Successive edits to a minibinder against an Achromobacter Tyr recombinase domain-containing protein

The starting design was a helical minibinder of 91 residues, set against a Tyr recombinase domain-containing protein from Achromobacter. All structures and outcomes described here were computed, and none was measured experimentally.

Target sequence: MSEVLQVVQHIDEHFNAIWRNYFEVAFFTGVRPSEQIALQWPRVDLSREQIRIDRALVRRHNKATKTYKSRDVDLQGPALEAIRRQRQLTFEPGGHVFLNPETGKPFVDTADAVRKVLRPTLAALGIREAALYAEHLPPPEA

Starting binder sequence: DDEEQEKKLKKAIKKIRKHANKKGIPFRFVNRLVDALEEDSGKGYDYDELAKKFLKALDKSNKDFLEAIKKFLKENYPKGYKKFLKDEKIQ

Modelled complex:
């Protein structure tokens, strides 16, 4: 619990709002990273406080494909507020919810979030990565 | 030469995006500005100075980022202004 708050605060202070919102959604919804980078605004229903997960980016150079059953995921407090803030930054009709802050374009893989943001943050805070996977993030995809 | 100017442009764009991300400026505005700058690779621009002036103009804006970008381009980068207006009409 406090580790998640420390991570989010550190990211807000040392990176930017895009990355803060990204990790709040990740921590409080538990969606897979490949699903999160594929998420588009038409799948976000703020009146129901839900997102529809119906696609994932399958390979580094491939566009996202629909390869599994869709599901609705509730947006609880921190995730809901993160999505509301994200809308102010990236909303366009049919656009992606999360854009790469270095390129302004959709992510092409999940590496930036982990290598550039999460791992440096955990190192700075002395937090073990395995603890987050056990309680706050889904297991790495196979 | 053109290669050196392109490197300076990329560096300026990196500065612009980093500042815009910190300030929470909507991506649609920053992306349109970057598109306008990238389509005009004209020689003679001081991209470092252009980036500094743009970031100062954004800091003074009252959250009307589109108007701040238009005013900046009209005053400092007229070739980019014309290209920016073309992209705005598409949006």
């Amino acid at each position: 619990m406090s580790e998640v708050l420390q991570v989010v605060q550190h990211i807000d202070e040392h990176f930017n709002a895009i990355w803060r919102n990204y990790f709040e959604v990740a921590f409080f919804t538990g969606v897979r990273p490949s699903e999160q980078i594929a998420l588009q605004w038409p799948r976000v229903d703020l009146s129901r406080e839900q997102i529809r997960i119906d696609r994932a980016l399958v390979r580094r150079h491939n566009k996202a494909t629909k390869t599994y059953k869709s599901r609705d995921v509730d947006l609880q407090g921190p995730a809901l507020e993160a999505i509301r803030r994200q809308r102010q930054l990236t909303f366009e009709p049919g656009g992606h919810v999360f854009l790469n802050p270095e390129t302004g374009k959709p992510f092409v893989d999940t590496a930036d979030a982990v290598r550039k943001v999460l791992r440096p943050t955990l190192a700075a805070l002395g937090i073990r990565e395995a603890a987050l996977y056990a309680e706050h993030l889904p297991p790495p995809e196979a | 030469d053109d290669e050196e100017q392109e490197k300076k442009l990329k560096k300026a764009i990196k500065k612009i995006r980093k500042h815009a991300n910190k300030k929470g400026i909507p991506f649609r505005f920053v992306n349109r500005l970057v598109d306008a700058l990238e389509e005009d690779s004209g020689k003679g621009y001081d991209y470092d100075e252009l980036a500094k002036k743009f970031l100062k103009a954004l800091d003074k804006s009252n959250k009307d980022f589109l108007e701040a970008i238009k005013k900046f381009l009209k005053e400092n980068y007229p070739k980019g202004y014309k290209k920016f207006l073309k992209d705005e009409k598409i949006q």

The binder met the target through its first two helices. From helix 1, Arg17 lay against target Thr103 and hydrogen-bonded to its backbone, while Asn21 touched target Asn16 and Pro101 and bonded to the Pro101 backbone. From helix 2, Phe27 rested on a largely nonpolar patch formed by target Ile18, Leu89, Thr90, Leu99, Pro101 and Gly104, and made a backbone-to-backbone hydrogen bond with Leu89. Binder Arg28 lay along target Glu92, and binder Asn31 sat against target Gly104, bonded to its backbone. Edited positions below always belong to the binder.

Step 1. Asn21 to Gly and Pro26 to Ala left predicted binding severely impaired. The variant could not be placed reliably on the target. Glycine has no side chain to bond to target Pro101 and tends to destabilize a helix, whereas Pro26, in a loop, had only grazed target Gln88 and Leu89. Position 21 was therefore the likelier cause, and the starting design remained the running best.

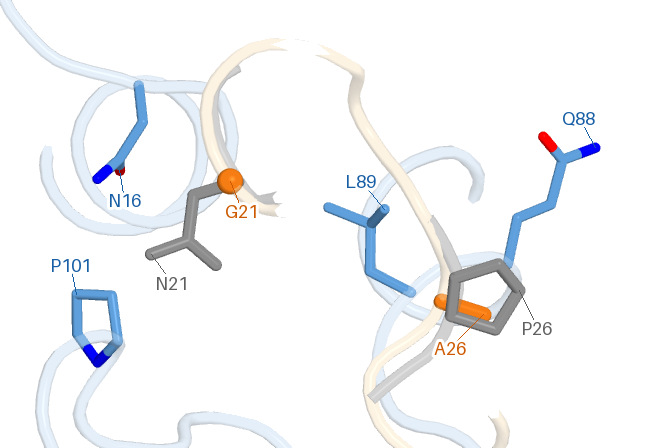
Asn21 to Gly and Pro26 to Ala near target Asn16, Gln88, Leu89 and Pro101, with old side chains in gray, new ones in orange and target residues in blue. Throughout, dashed lines are the polar contacts of just the one model drawn; the text follows the consensus of the predictions, so the two can differ.

Step 2. Between the running best and a variant with Pro26 to Ala and Phe27 to Ile, neither was clearly the better predicted binder. Ala26 settled against target Leu89. Ile27 kept the backbone bond and touched target Ile18, Leu99 and Gly104, but no longer Thr90 or Pro101, and binder Asn31 lost its packing against target Gly104. The aromatic ring thus appeared dispensable, and the tolerance of Ala26 pointed again to Gly21 in step 1. Neither edit was kept.

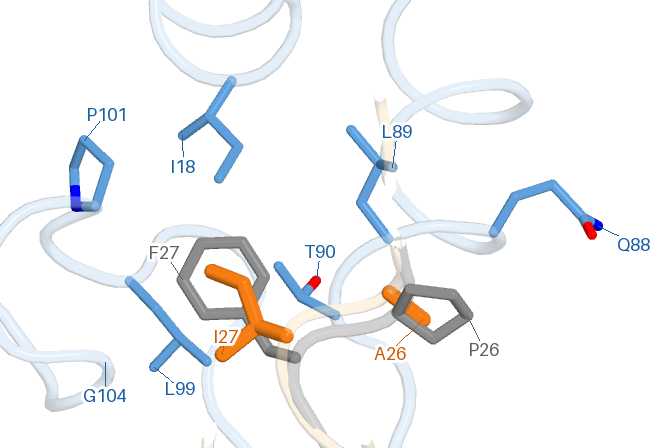
Phe27 to Ile and Pro26 to Ala, with target Ile18, Leu89, Leu99 and Gly104.

Step 3. The variant with Arg17 to Leu, Asn21 to Val and Phe27 to Tyr roughly kept its predicted affinity. Both helix 1 positions traded hydrogen bonds for packing, Leu17 along target Pro101 to Gly104 and Val21 against target Asn16, Ala17 and Ile18. Tyr27 retained the backbone bond and contact with target Leu99 and Gly104. Binder Lys14 reached target Glu102 and binder Glu38 formed a salt bridge with target Lys105, although binder Asn31 no longer packed against target Gly104. Gains and losses may have balanced, and the edits were not retained.

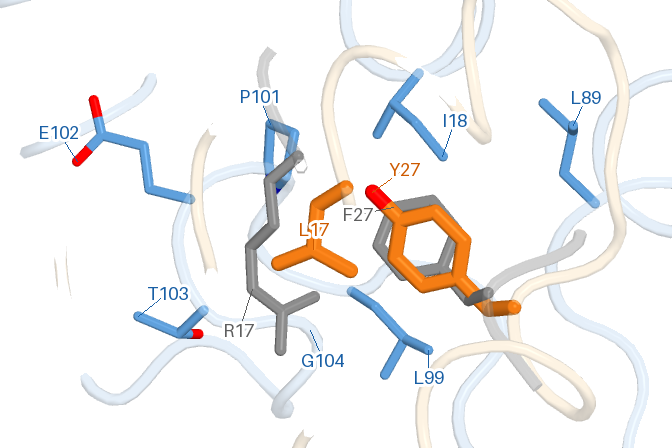
Phe27 to Tyr and Arg17 to Leu, with target Leu89, Leu99 and Pro101 to Gly104.

Step 4. Following Phe27 to Val and Asp87 to Ala, predicted affinity turned out higher. Val27 preserved the backbone bond to target Leu89 but packed only against target Leu99 and Gly104. Position 87, in helix 5, made no lasting contact with either side chain. The reduced set of contacts did not explain the gain, and neither edit could be credited alone. This variant became the running best.

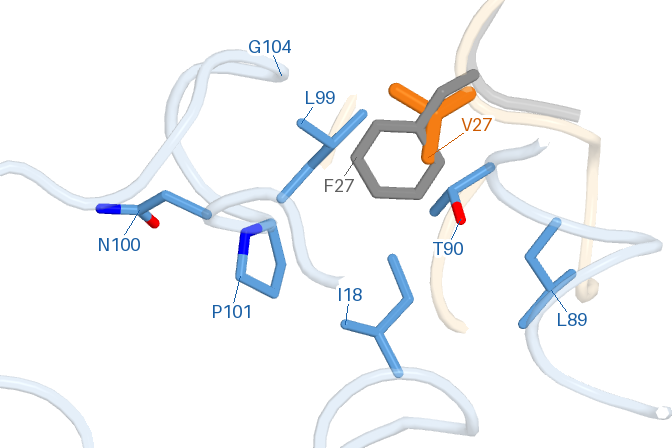
Phe27 to Val, with target Ile18, Leu89, Thr90, Leu99, Pro101 and Gly104.

Step 5. Asp59 to Glu was predicted to be essentially binding-neutral. This helix 3 position made no persistent target contact before or after, and the edit lengthened the side chain without altering its charge. Asp59 was retained.

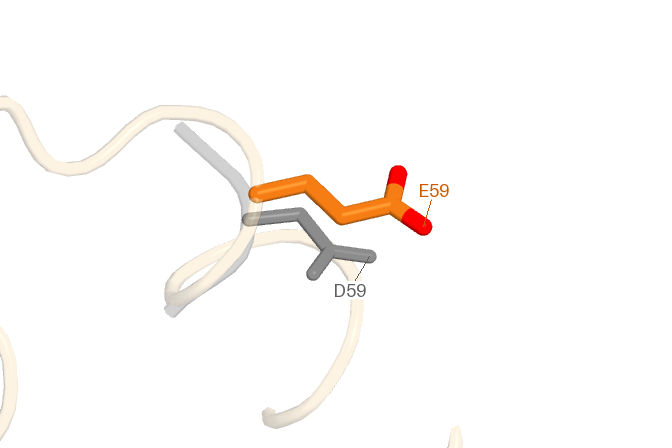
Asp59 to Glu, with no target residue near enough to be drawn.

Step 6. With Asn21 to Ser, Lys22 to Met and Asn31 to Ser, modelled binding was heavily impaired, and no dependable binding arrangement emerged. In the running best, these three residues hydrogen-bonded to the target backbone at Pro101, Glu13 and Gly104, respectively. Serine may be too short to replace either asparagine, and methionine lacks the amino group of lysine. The individual costs could not be separated, and all three edits were discarded.

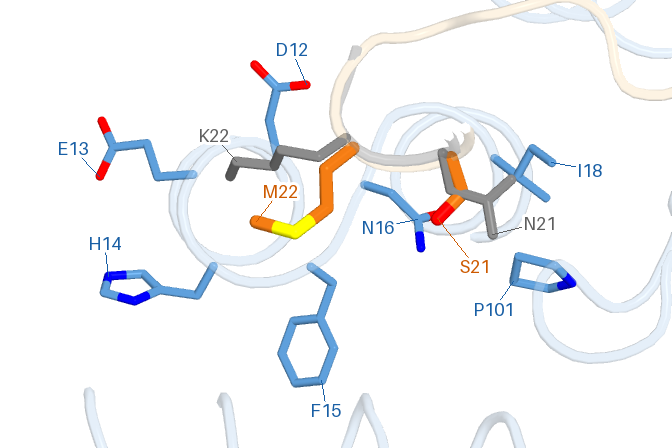
Asn21 to Ser and Lys22 to Met, with target Glu13, Asn16, Ile18 and Pro101.

Step 7. Of the running best and a variant with Gly24 to Val, Val27 to Asp and Arg28 to Leu, the better predicted binder was by far the running best. The variant's position on the target was uncertain. Asp27 would bring a charge to the nonpolar surface around target Leu99, and Leu28 would remove a positive charge beside target Glu92. Val24 might also strain the loop where glycine had lightly brushed target Leu89. Any of these could have contributed, and none was kept.

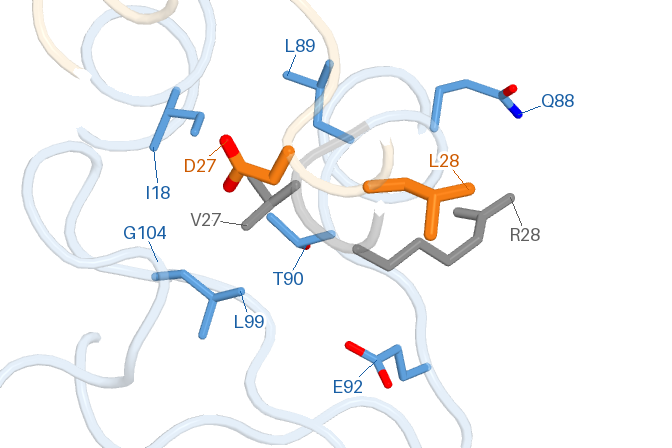
Val27 to Asp and Arg28 to Leu, laid onto the earlier design's pose, with target Leu89, Glu92, Leu99 and Gly104.

Step 8. The His19 to Arg variant kept about the same computed affinity. Although position 19 lay in helix 1 between two contacting residues, neither histidine nor arginine engaged the target steadily, which probably explains the indifference. The running best was unchanged.

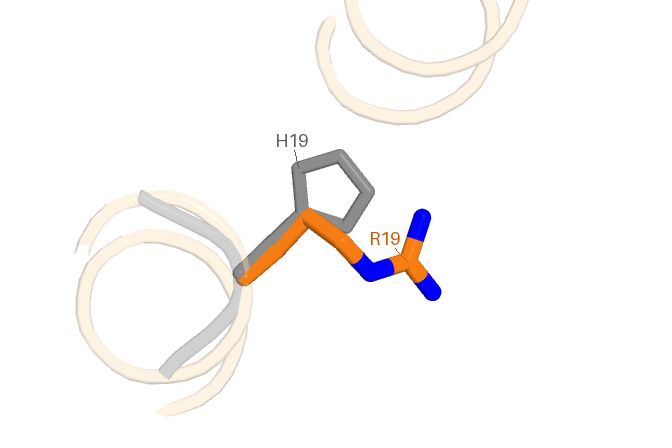
His19 to Arg, with no target residue within drawing range.

Step 9. After Arg17 to Gln, predicted affinity was much lower. Arginine had lain against target Thr103 and bonded to its backbone, whereas glutamine only skimmed the target loop from Pro101 to Gly104. As a lone edit, this showed that position 17 mattered. Since leucine had been tolerated among the edits of step 3, the need appeared to be firm contact with this loop, and not necessarily a positive charge. Arg17 stayed.

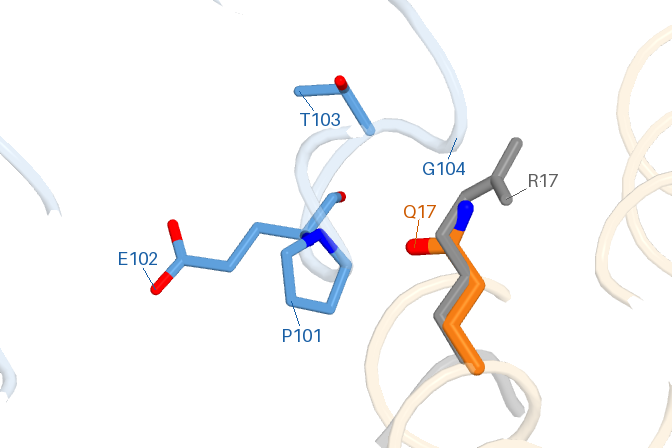
Arg17 to Gln, with target Pro101, Glu102, Thr103 and Gly104.

Step 10. Glu88 to Pro was a predicted gain for binding. The helix 5 glutamate had made no stable contact, but proline packed against target Phe91 and Glu92. Binder Pro26 also closed onto target Leu89, and binder Arg32 formed a salt bridge with target Glu92. A nonpolar ring plausibly suited the neighboring phenylalanine, and proline may also have reshaped the end of the binder. The variant became the running best.

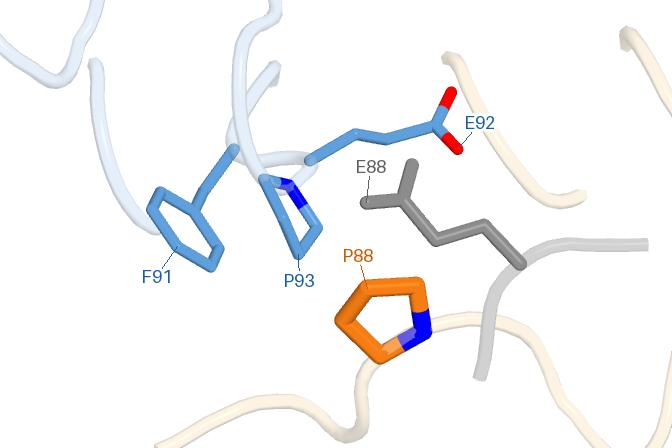
Glu88 to Pro, with the old binder laid onto the new pose beside target Phe91, Glu92 and Pro93.

Step 11. Under Arg32 to Leu and Ile90 to Leu, predicted binding was impaired. Leu32, in helix 2, could not sustain the salt bridge to target Glu92, and Leu90 lost the faint contact that isoleucine had made with target Gln88. Binder Pro26 and Asn31 also lost their packing against target Leu89 and Gly104. Binder Lys89 took up a salt bridge with target Glu92, apparently without making up the difference. Both edits were dropped.

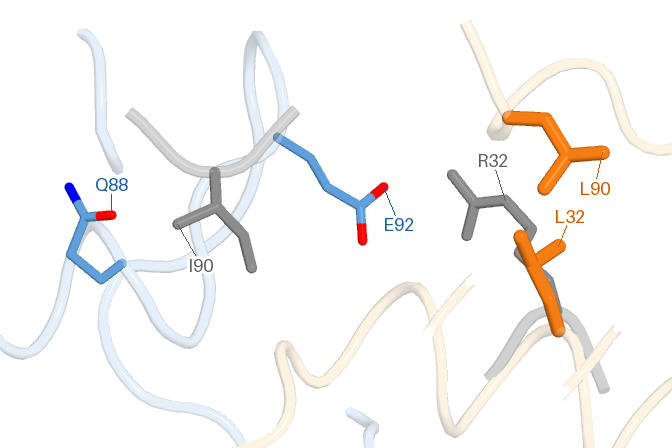
Arg32 to Leu and Ile90 to Leu, with target Gln88 and Glu92.

Step 12. When the running best was compared with a variant carrying Arg17 to Thr and Pro26 to Gln, the prediction strongly favored the running best. No trustworthy placement was obtained for the variant. Threonine was probably too short to reach target Thr103, consistent with step 9, while glutamine put a flexible polar group where proline had rested on target Leu89. Neither edit was carried forward.

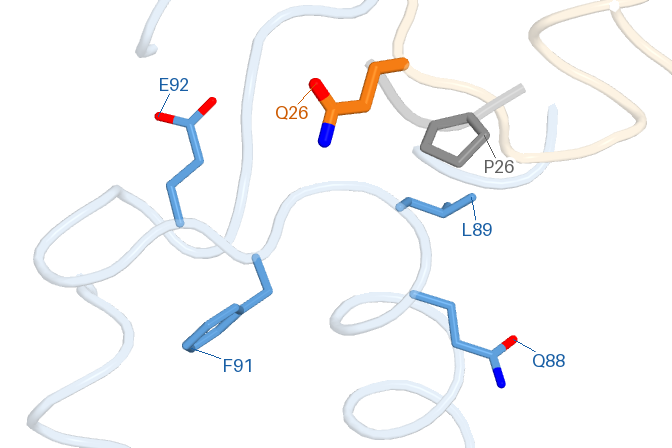
Pro26 to Gln, with target Gln88, Leu89, Phe91 and Glu92.

Step 13. The variant with Asn21 to Glu and Arg32 to Met lost much of its predicted affinity. Glu21 touched and hydrogen-bonded to target Asn16 but left Pro101, as expected if a carboxylate could not replace the amide as a donor to the backbone. Met32 gave up the salt bridge with target Glu92. The bond from binder Lys22 to target Glu13 and the packing of binder Pro26 on target Leu89 also disappeared. The loss exceeded that of step 11, which also removed Arg32, suggesting an added cost from Glu21. The edits were rejected.

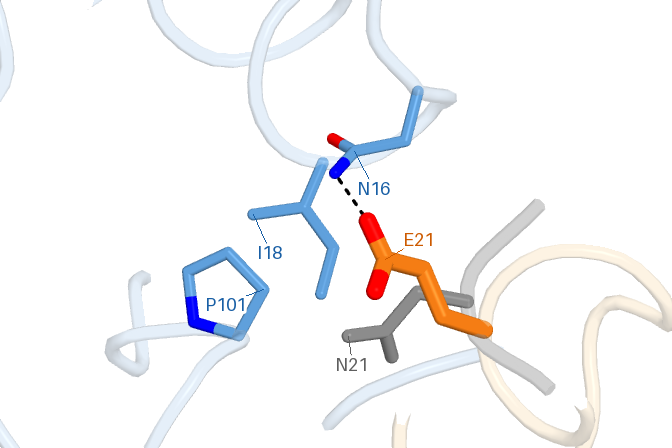
Asn21 to Glu, with target Asn16, Ile18 and Pro101.

Step 14. Following Tyr77 to Asn, Lys82 to Glu and Pro88 to Glu, computed affinity turned out much higher. Positions 77, in a loop, and 82, in helix 5, had no regular target contact before or after. Restoring Glu88 removed the proline's contacts, and binder Pro26 no longer packed against target Leu89. The binder's tail engaged instead: Ile90 lay against target Phe91 and Pro93, and Gln91 bonded through its backbone to target Arg87. The edits may have acted indirectly by repositioning the tail, although none was isolated. All three entered the running best.

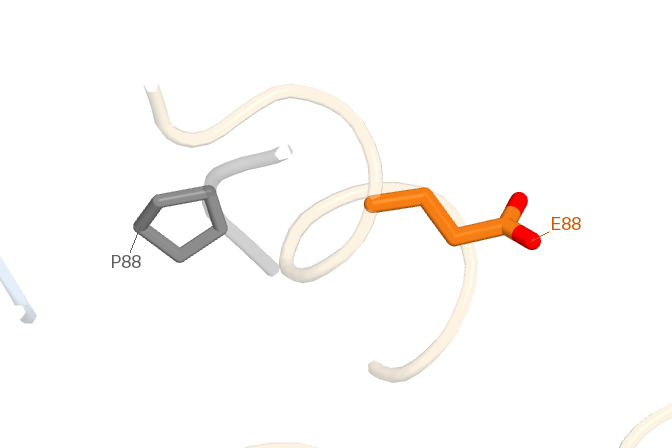
Pro88 to Glu, with the old binder laid onto the new pose and no target residue close enough to be drawn.

Step 15. Gln91 to Ile was about neutral for predicted binding. The binder's last residue kept its hydrogen bond to target Arg87. Because that bond used the binder's backbone, the side chain probably mattered little. Gln91 was left in place.

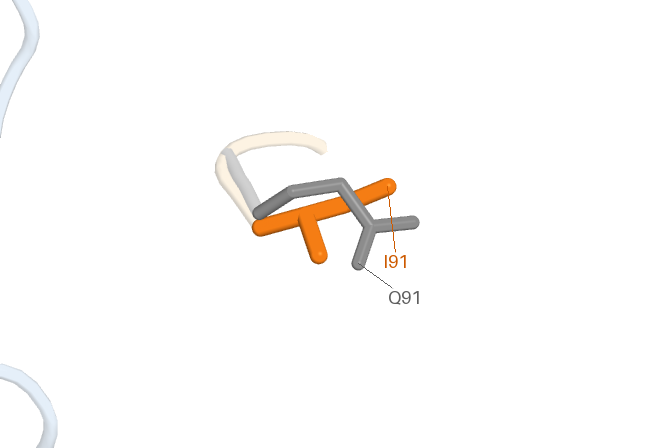
Gln91 to Ile, with no target residue near enough to appear.

Step 16. With Arg28 to Val, modelled binding was impaired. Val28 still touched target Glu92, and added contact with target Thr90 and a backbone-to-backbone bond with target Leu89. Binder Pro26 regained target Leu89, and binder Val27 shifted from target Leu99 toward Ile18 and Thr90, while binder Gln91 lost its bond to target Arg87. The new contacts evidently did not compensate, perhaps because a positive charge beside target Glu92 was worth more. Arg28 was retained.

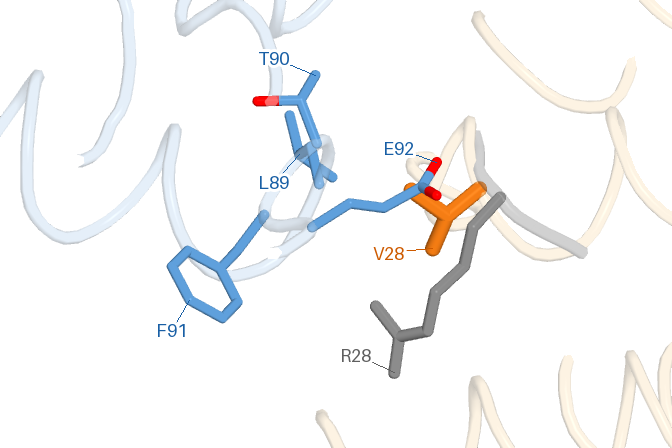
Arg28 to Val, with target Leu89, Thr90, Phe91 and Glu92.

Step 17. Between the running best and a variant with Asn31 to Leu and Ile90 to Lys, the better predicted binder was the running best, by a wide margin. The variant could not be positioned with confidence. Leucine could not supply the side-chain bond to the backbone of target Gly104, and lysine put a charge where isoleucine had covered nonpolar target Phe91 and Pro93. Either change might have been responsible, and neither was kept.

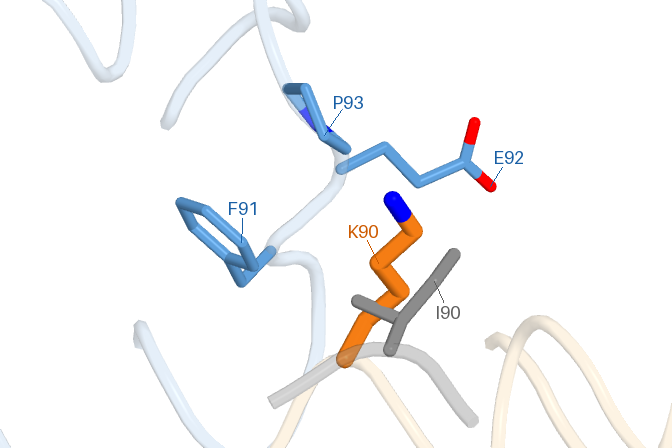
Ile90 to Lys, with target Phe91, Glu92 and Pro93.

The best design overall came from step 14. It differed from the start by Phe27 to Val, Tyr77 to Asn, Lys82 to Glu and Asp87 to Ala. It was predicted to bind far better than the starting design, and its interface was modelled with confidence.

Final binder sequence: DDEEQEKKLKKAIKKIRKHANKKGIPVRFVNRLVDALEEDSGKGYDYDELAKKFLKALDKSNKDFLEAIKKFLKENNPKGYEKFLKAEKIQ

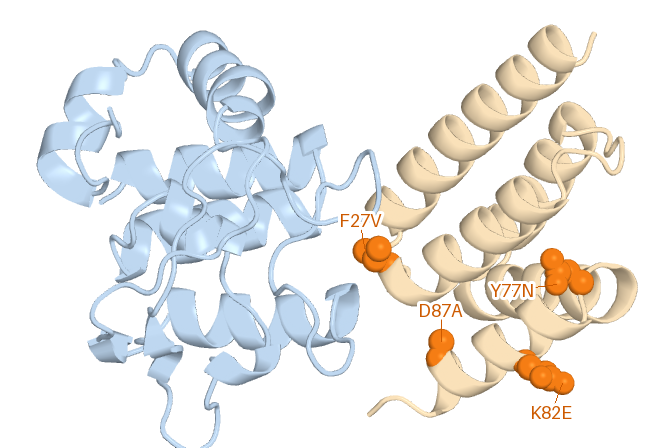
The whole final complex, with the target in pale blue, the binder in pale orange and side chains that differ from the start as orange spheres.

The predictions favored a binder that hydrogen-bonded to the target's backbone: Arg17 to target Thr103, Asn21 to target Pro101, Lys22 to target Glu13 and Asn31 to target Gly104. Nonpolar packing at binder positions 17 and 21 was tolerated in one combination. Binder position 27 suited an uncharged, hydrophobic side chain against target Leu99 and Gly104, with its backbone bonded to target Leu89, and valine was large enough. Positive side chains at binder positions 28 and 32 were preferred beside target Glu92. In the tail, the favored arrangement placed nonpolar Ile90 on target Phe91 and Pro93, with the backbone of residue 91 bonded to target Arg87.

The clearest edits to avoid, each tested alone, were glutamine at binder position 17 and valine at 28. The predictions also disfavored, though only in combinations, threonine at 17, glycine, serine or glutamate at 21, charges at 27 or 90, and the loss of Asn31 or Arg32.